The target is the probable Fe(2+)-trafficking protein, a small bacterial protein, and the binder is a nanobody. The site combines a loop rich in aromatic residues and prolines with a neighbouring, largely hydrophobic helical surface.

Target sequence: MQRIIFCEYEQRDTEGLDFVPYPGELGQKIFACIGKVGWAAWLVHQTMLINENRLSPRNPSHRAFLEEELNKFLFERRVAKPEGYIEPDA

Starting nanobody: EVQLVESGGGVVQPGGSLRLSCAASGFTISPAMMYWYRQAAGIERELIASIDGDDWPNYVDSVKGRFTISRDNSENTMYLQMNSLRAEDTGLYYCAAQRILDARRGLTDVYWGQGTLVTVSS

Predicted structure:
């Protein structure tokens, strides 16, 4: 199922994900508003956050931290900076 | 040939436990995003748990604390441990996987299993 959405991260029309990538209401928002490029960029950023902060999925505070960082990365940074999106390196 | 094969479903009493498996063949599950969906009769299919290439799990509130998603990359298999089962957990459970191969070109691998039935009844 291929669909074009306006990606809030890239600030352009782009291909959306094939699956809801995250459970619950936030997952629905991501599915509606974040394209494949934006989600791939978040996954790279998530890896860095987990490694730099030694995050454990068993720790509820670490899960909450990571969810907040997800919101900031995908939705809040683009609102505060009207310049173009940041691409991952090739 | 790429396949996802679920197993471990069955009939269990309320309060019981089941462990579902999703064995992958024809591709390596790392670093795919992997999912468990469930579908009860008359209800839309629901994503209940996901796990990514960092083994970071996420759950809907209704299963948090009761279900645990995990994967074993050396076995190429994802699991769902389901504890404290309730009648409302009855449904067909699907595993799914997505790899984003080239996000700019929209190139992804997408796979579904056939489903395994879980029935919680006394």
């Amino acid at each position: 199922m291929q669909r074009i959405i306006f990606c809030e991260y890239e600030q352009r029309d782009t291909e959306g994900l094939d699956f809801v990538p995250y459970p619950g209401e936030l997952g629905q928002k991501i599915f509606a508003c974040i394209g494949k490029v934006g989600w791939a960029a978040w996954l790279v950023h998530q890896t860095m956050l987990i490694n730099e902060n030694r995050l454990s999925p068993r720790n509820p505070s670490h899960r909450a931290f990571l969810e907040e960082e997800l919101n900031k990365f995908l939705f809040e940074r683009r609102v505060a900076k009207p310049e173009g999106y940041i691409e991952p390196d090739a | 040939e790429v396949q996802l094969v679920e197993s471990g479903g069955g009939v269990v009493q309320p309060g019981g436990s089941l462990r579902l498996s999703c064995a992958a063949s024809g591709f390596t599950i790392s670093p795919a995003m992997m999912y468990w969906y469930r579908q009860a009769a008359g209800i839309e299919r629901e994503l209940i748990a996901s796990i990514d290439g960092d083994d970071w799990p996420n759950y809907v509130d209704s299963v948090k604390g009761r279900f645990t998603i995990s994967r074993d990359n050396s076995e190429n298999t994802m699991y769902l441990q389901m504890n404290s089962l309730r009648a409302e957990d009855t449904g067909l459970y699907y595993c799914a996987a997505q790899r984003i191969l080239d996000a700019r070109r929209g190139l992804t691998d997408v796979y579904w299993g056939q489903g395994t039935l879980v029935t919680v009844s006394s």

Residues are numbered sequentially along each chain, not by an antibody scheme. All structures and outcomes here are computed predictions, and none has been checked by experiment.

At the start, the nanobody surrounds F19 in the target loop with Y35, Y37, A96, Q98, V110 and W112. Its CDR2 meets the target from Q46 to L66, while CDR3 reaches target D18, K36 and V37. Each mutant is made from, and compared with, the best design so far, called the baseline.

The first mutant, D52->F in CDR2, underperforms in silico. The aspartate hydrogen bonds to target Q46, whereas the phenylalanine lies against target L43, Q46, T47 and I50. That looks like a reasonable home for a ring, but the nanobody shifts, gaining hydrogen bonds to target R63 while its D54 loses hold of target T47. The rearrangement may cost more than it returns.

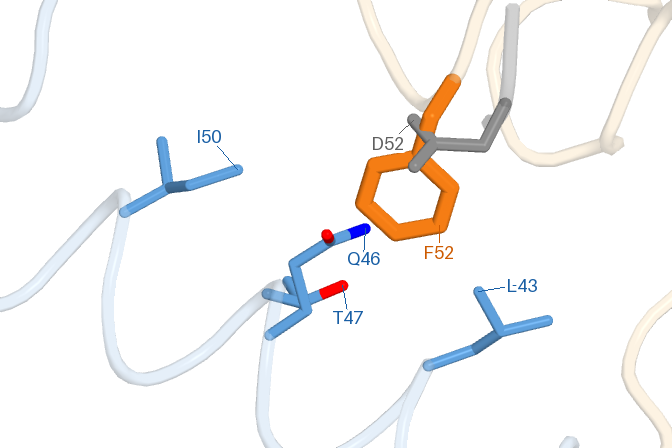
D52->F beside target L43, Q46, T47 and I50, with the old side chain gray, the new one orange and target residues blue. Only one of the repeated predictions is pictured each time, with dashes for its possible hydrogen bonds; the text counts only contacts that most of the models share.

Combining W56->F, G106->L and T108->F gives a far poorer predicted binder. In the baseline, W56 sits among target residues including I50, L55, P57, R63 and L66, the G106 backbone hydrogen bonds to target K36, and T108 bonds to target D18. The mutant cannot be placed reliably on the target, and the damage cannot be assigned to any one change.

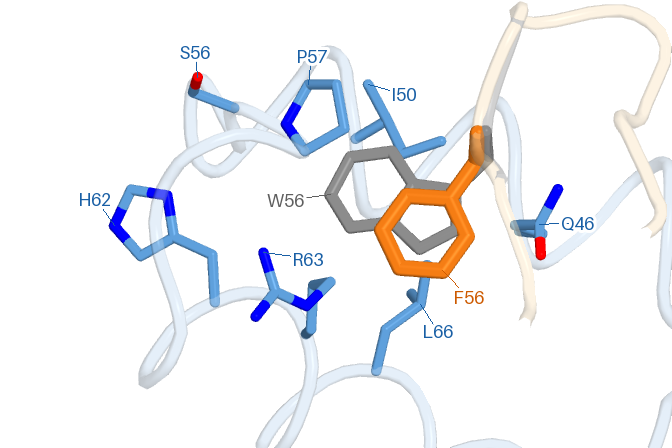
W56->F laid onto the baseline pose, near target I50, P57, H62, R63 and L66.

D54->E scores below the baseline. Glutamate keeps the charge and still touches target T47 and I50, but the hydrogen bond to T47 disappears, as do some CDR3 contacts. The shorter aspartate probably puts its carboxylate at a more suitable distance.

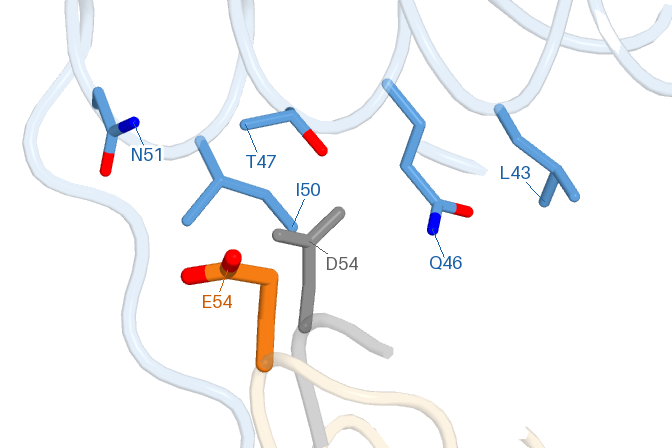
D54->E with target Q46, T47, I50 and N51.

On its own, G106->L is predicted to destabilize the complex severely. The CDR3 glycine has a backbone hydrogen bond to target K36, and with leucine no dependable binding arrangement emerges. A bulky hydrophobic group may crowd this spot or reshape the loop. This change could be enough to explain the triple mutant, which leaves its two partners unjudged.

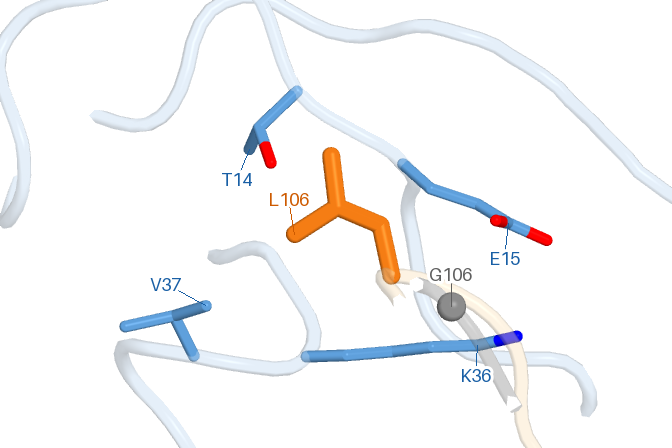
G106->L laid onto the baseline pose, near target T14, E15, K36 and V37.

N58->F, in CDR2, scores far below the baseline. The asparagine rests against target Y22 and P23 and hydrogen bonds to Y22. Phenylalanine cannot make that bond and needs more room. Either could matter, but the mutant's placement is too uncertain to tell.

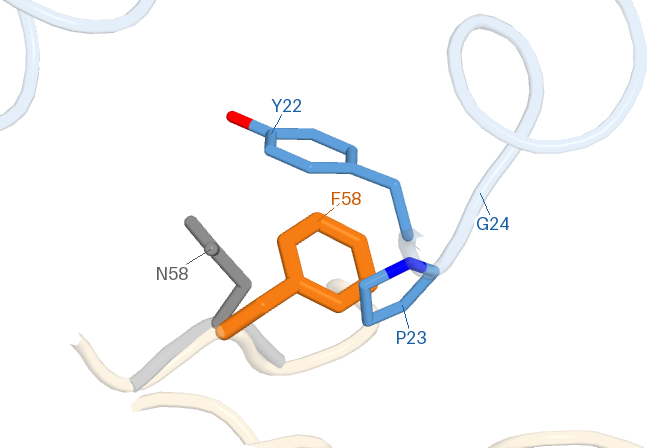
N58->F laid onto the baseline pose, beside target Y22, P23 and G24.

G106->D is predicted to be harmless, though no improvement, so glycine stays. The aspartate has no lasting contact with the target, the backbone bond to target K36 goes, and nanobody D109 ends up near the like charge of target D18. The K36 bond therefore seems dispensable, and leucine's problem is more likely its own shape or greasiness than the absence of glycine.

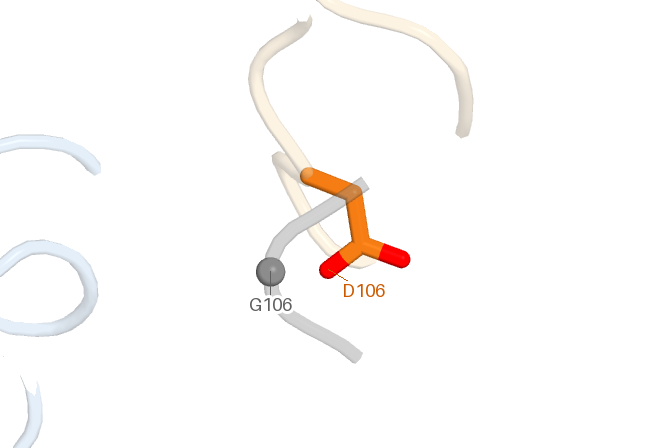
G106->D with the old nanobody laid onto the new pose and no target residue close enough to draw.

Y35->V, in CDR1, scores about level with the baseline and is not kept. Valine still touches target F19 but no longer reaches P21, and nanobody M33 parts from target L43. In this setting the large ring appears to add little.

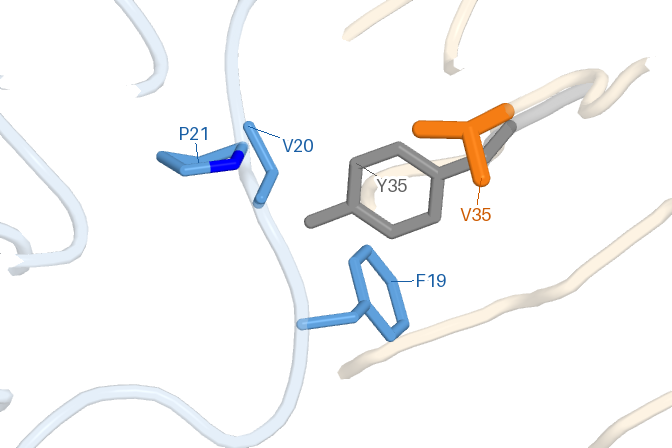
Y35->V next to target F19, V20 and P21.

T108->Y outperforms the baseline in silico. Threonine hydrogen bonds to target D18 and touches K36. Tyrosine stretches across target L17, K36, W39 and A40 and bonds to the backbone of K36 and A40. A broad ring with a polar tip seems to suit this mixed surface, enough to outweigh contacts lost by nanobody A96 and A103. Y108 joins the baseline.

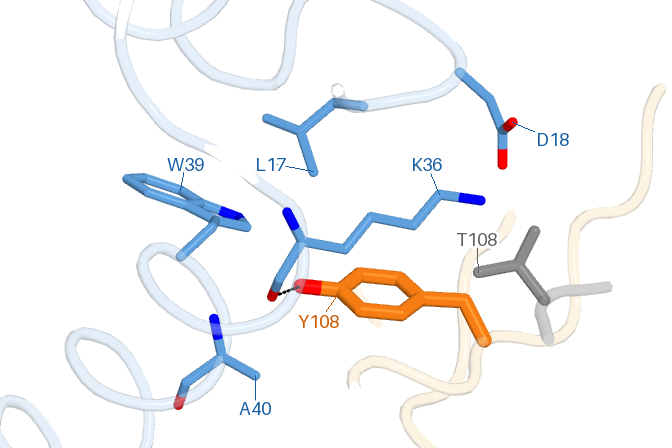
T108->Y among target L17, D18, K36, W39 and A40.

Together, M33->L, D52->F and Q98->Y make a better predicted binder. M33 touches only target L43 in this baseline, while leucine also reaches W39. F52 trades the hydrogen bond to target Q46 for packing against L43, Q46, T47 and I50. Y98 keeps glutamine's contact with target F19 and adds W39 and L43. Elsewhere, nanobody Y35 gains a hydrogen bond to the target P21 backbone, and Y108 now bonds to target D18.

All three new side chains meet target L43, suggesting a shared hydrophobic patch. That might explain why F52, unfavorable alone in the starting design, is accommodated here, although no single change can take the credit. All three are carried forward.

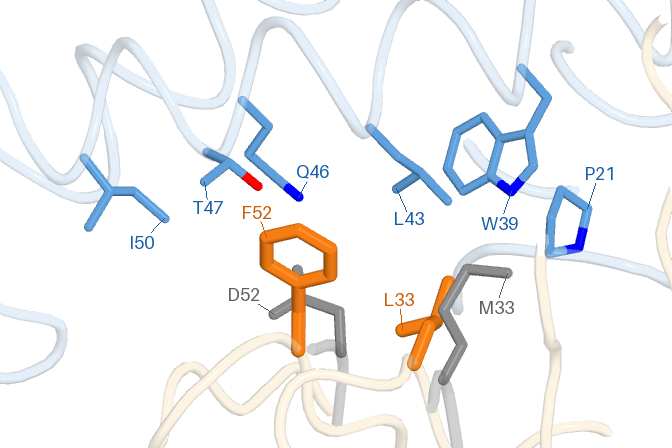
D52->F and M33->L with target W39, L43, Q46, T47 and I50.

R99->E, in CDR3, is predicted to be harmful. Neither side chain has a persistent contact with the target, and the only visible loss is between nanobody F52 and target T47. The contacts do not really explain the cost of this charge reversal.

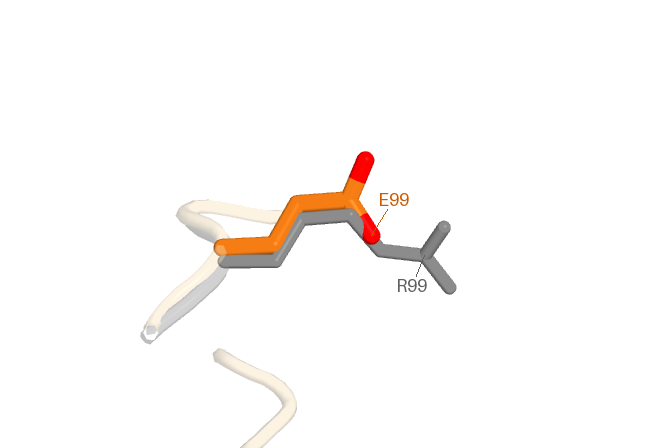
R99->E, with no target residue near enough to be shown.

The mutant carrying Y35->V, D55->F and A103->V underperforms by a wide margin in silico. V35 keeps target F19 but gives up both packing and the backbone hydrogen bond at P21. F55 exchanges a salt bridge with target R58 for contact with target I50 and P57. V103 settles against target A40, A41 and V44, on a helix that alanine only grazes. The added hydrophobic contact may not repay the lost polar interactions. Y35->V was neutral earlier, but the tyrosine now has a hydrogen bond to lose, so it cannot be ruled out.

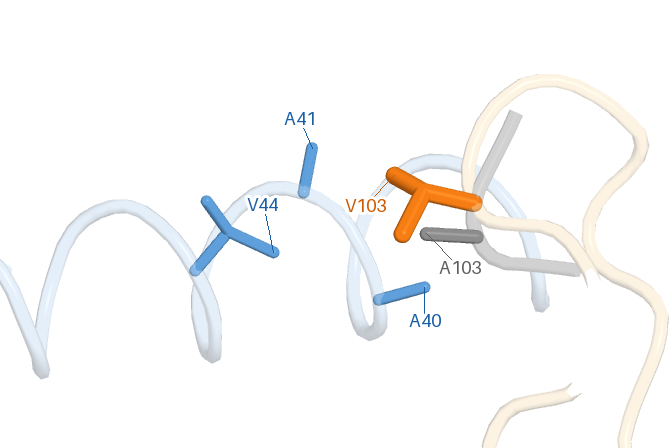
A103->V facing target A40, A41 and V44.

Tried again on the current baseline, G106->L gives a poorer predicted binder. Glycine only brushes target K36 and V37, while leucine lies against A40, A41 and V44. Some other contacts form too, but nanobody L47 loses target V20 and nanobody W56 loses target H62. Making room for leucine seems to disturb distant parts of the interface.

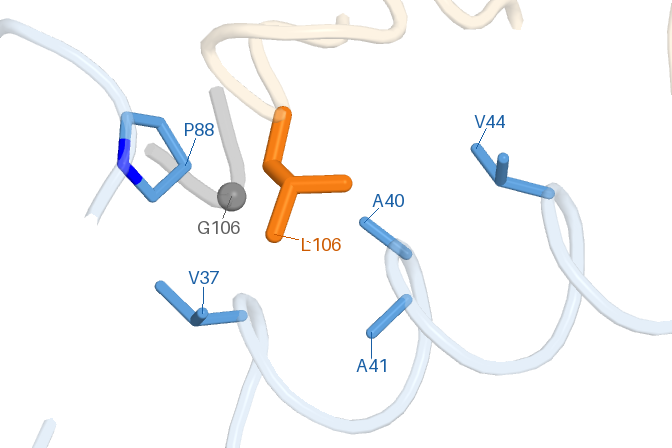
G106->L with the old nanobody laid onto the new pose, near target V37, A40, A41 and V44.

A103->P leaves the prediction essentially unchanged. Proline turns alanine's glancing contact with the target helix into packing against V44, and other contacts hold. This bit of surface appears to offer little, and alanine stays.

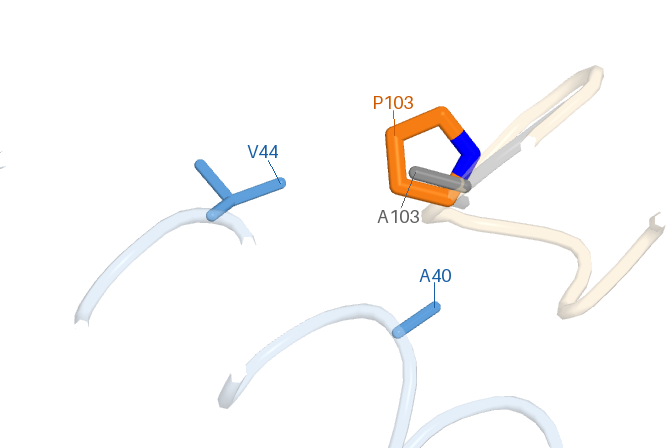
A103->P beside target A40 and V44.

V110->I is predicted to stabilize the complex. Both side chains touch target F19, but isoleucine's extra carbon may fill the space beside the ring more snugly. In the nanobody framework, W112 regains contact with target F19 and L47 with target P21. I110 becomes part of the baseline.

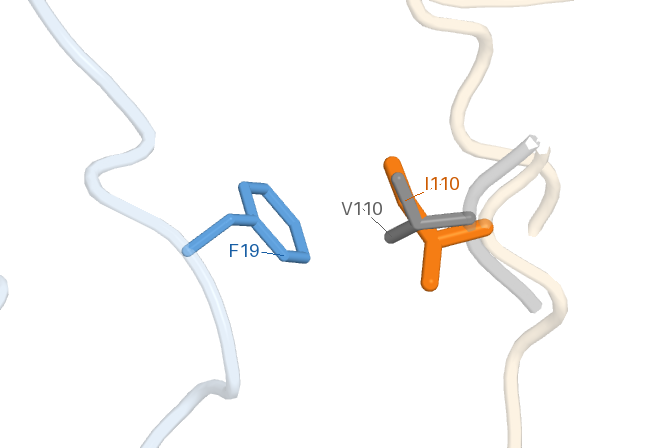
V110->I against target F19.

With L33->V, I100->W and Y108->M, the design scores below the baseline. V33 retains the contact with target L43. W100 keeps target A40 but swaps L43 for V44. M108 moves to target A40 and L43, abandoning the tyrosine's packing with L17, F19 and K36 and its hydrogen bonds to D18. That loss is a plausible cause, though the other changes may contribute.

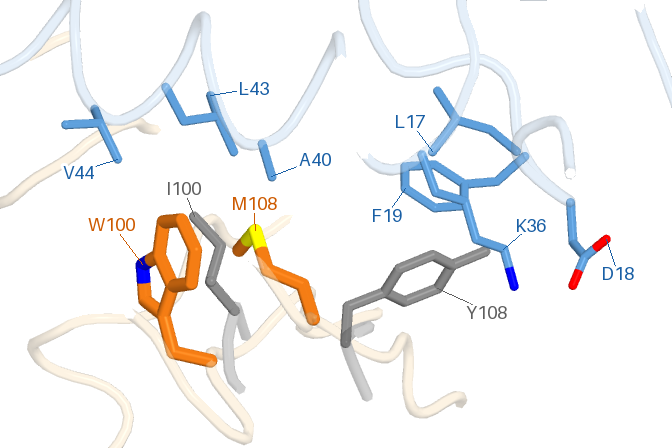
Y108->M and I100->W with target L17, D18, F19, K36, A40, L43 and V44.

The reversion Y108->T underperforms in silico. Threonine only skims target K36 and A40, so the ring's packing and the bonds to D18 are gone. Nanobody N58 also loses its hydrogen bond to target Y22. This single change supports the value of tyrosine even after the surrounding interface has been altered.

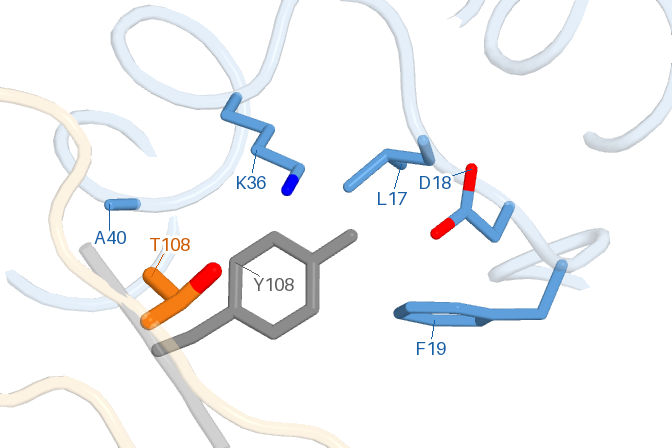
Y108->T near target L17, D18, F19, K36 and A40.

Y108->A is predicted to be harmful. Alanine holds none of the tyrosine's target contacts, the bond from nanobody N58 to target Y22 again breaks, and nanobody L47 leaves target V20 and P21. The tyrosine may help seat the whole target loop against the nanobody.

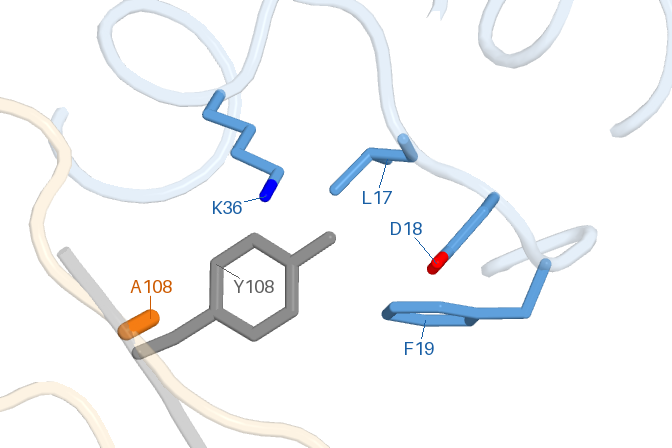
Y108->A near target L17, D18, F19 and K36.

The best design overall carries M33->L, D52->F, Q98->Y, T108->Y and V110->I. It is a far better predicted binder than the start, and its interface is modelled with confidence.

Final nanobody: EVQLVESGGGVVQPGGSLRLSCAASGFTISPALMYWYRQAAGIERELIASIFGDDWPNYVDSVKGRFTISRDNSENTMYLQMNSLRAEDTGLYYCAAYRILDARRGLYDIYWGQGTLVTVSS

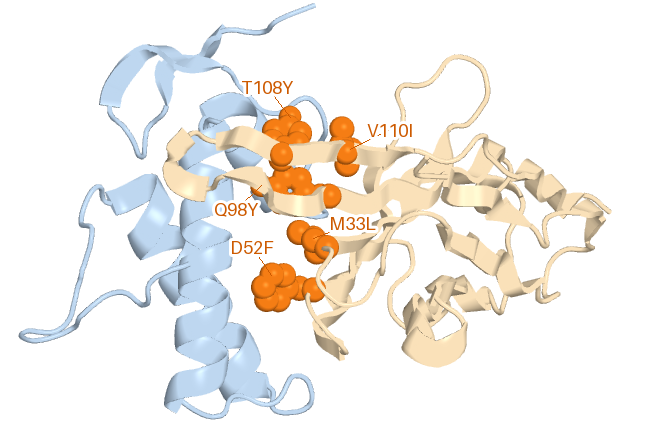
The final complex, with the target pale blue, the nanobody pale orange and the side chains that differ from the start as orange spheres.

Against this target, the predictions favor close hydrophobic packing around F19 and along the helix bearing W39, L43 and I50. Target F19 is enclosed by nanobody Y35, Y98, Y108, I110 and W112. The clearest single preferences are isoleucine over valine at nanobody position 110, and tyrosine at 108, where a ring can pack while the residue hydrogen bonds to target D18. Nanobody L33, F52 and Y98 are favored as a set around target L43, and W56 occupies the pocket by target I50 and L66, although it is never tested alone.

The predictions also favor keeping several polar nanobody residues: asparagine at 58, which bonds to target Y22 and R63, the short aspartate at 54, and arginine over glutamate at 99. They argue against leucine at 106, phenylalanine at 58 and a small side chain at 108. Extra hydrophobic contact is no guarantee of a better predicted complex, especially when it displaces hydrogen bonds or loosens packing elsewhere.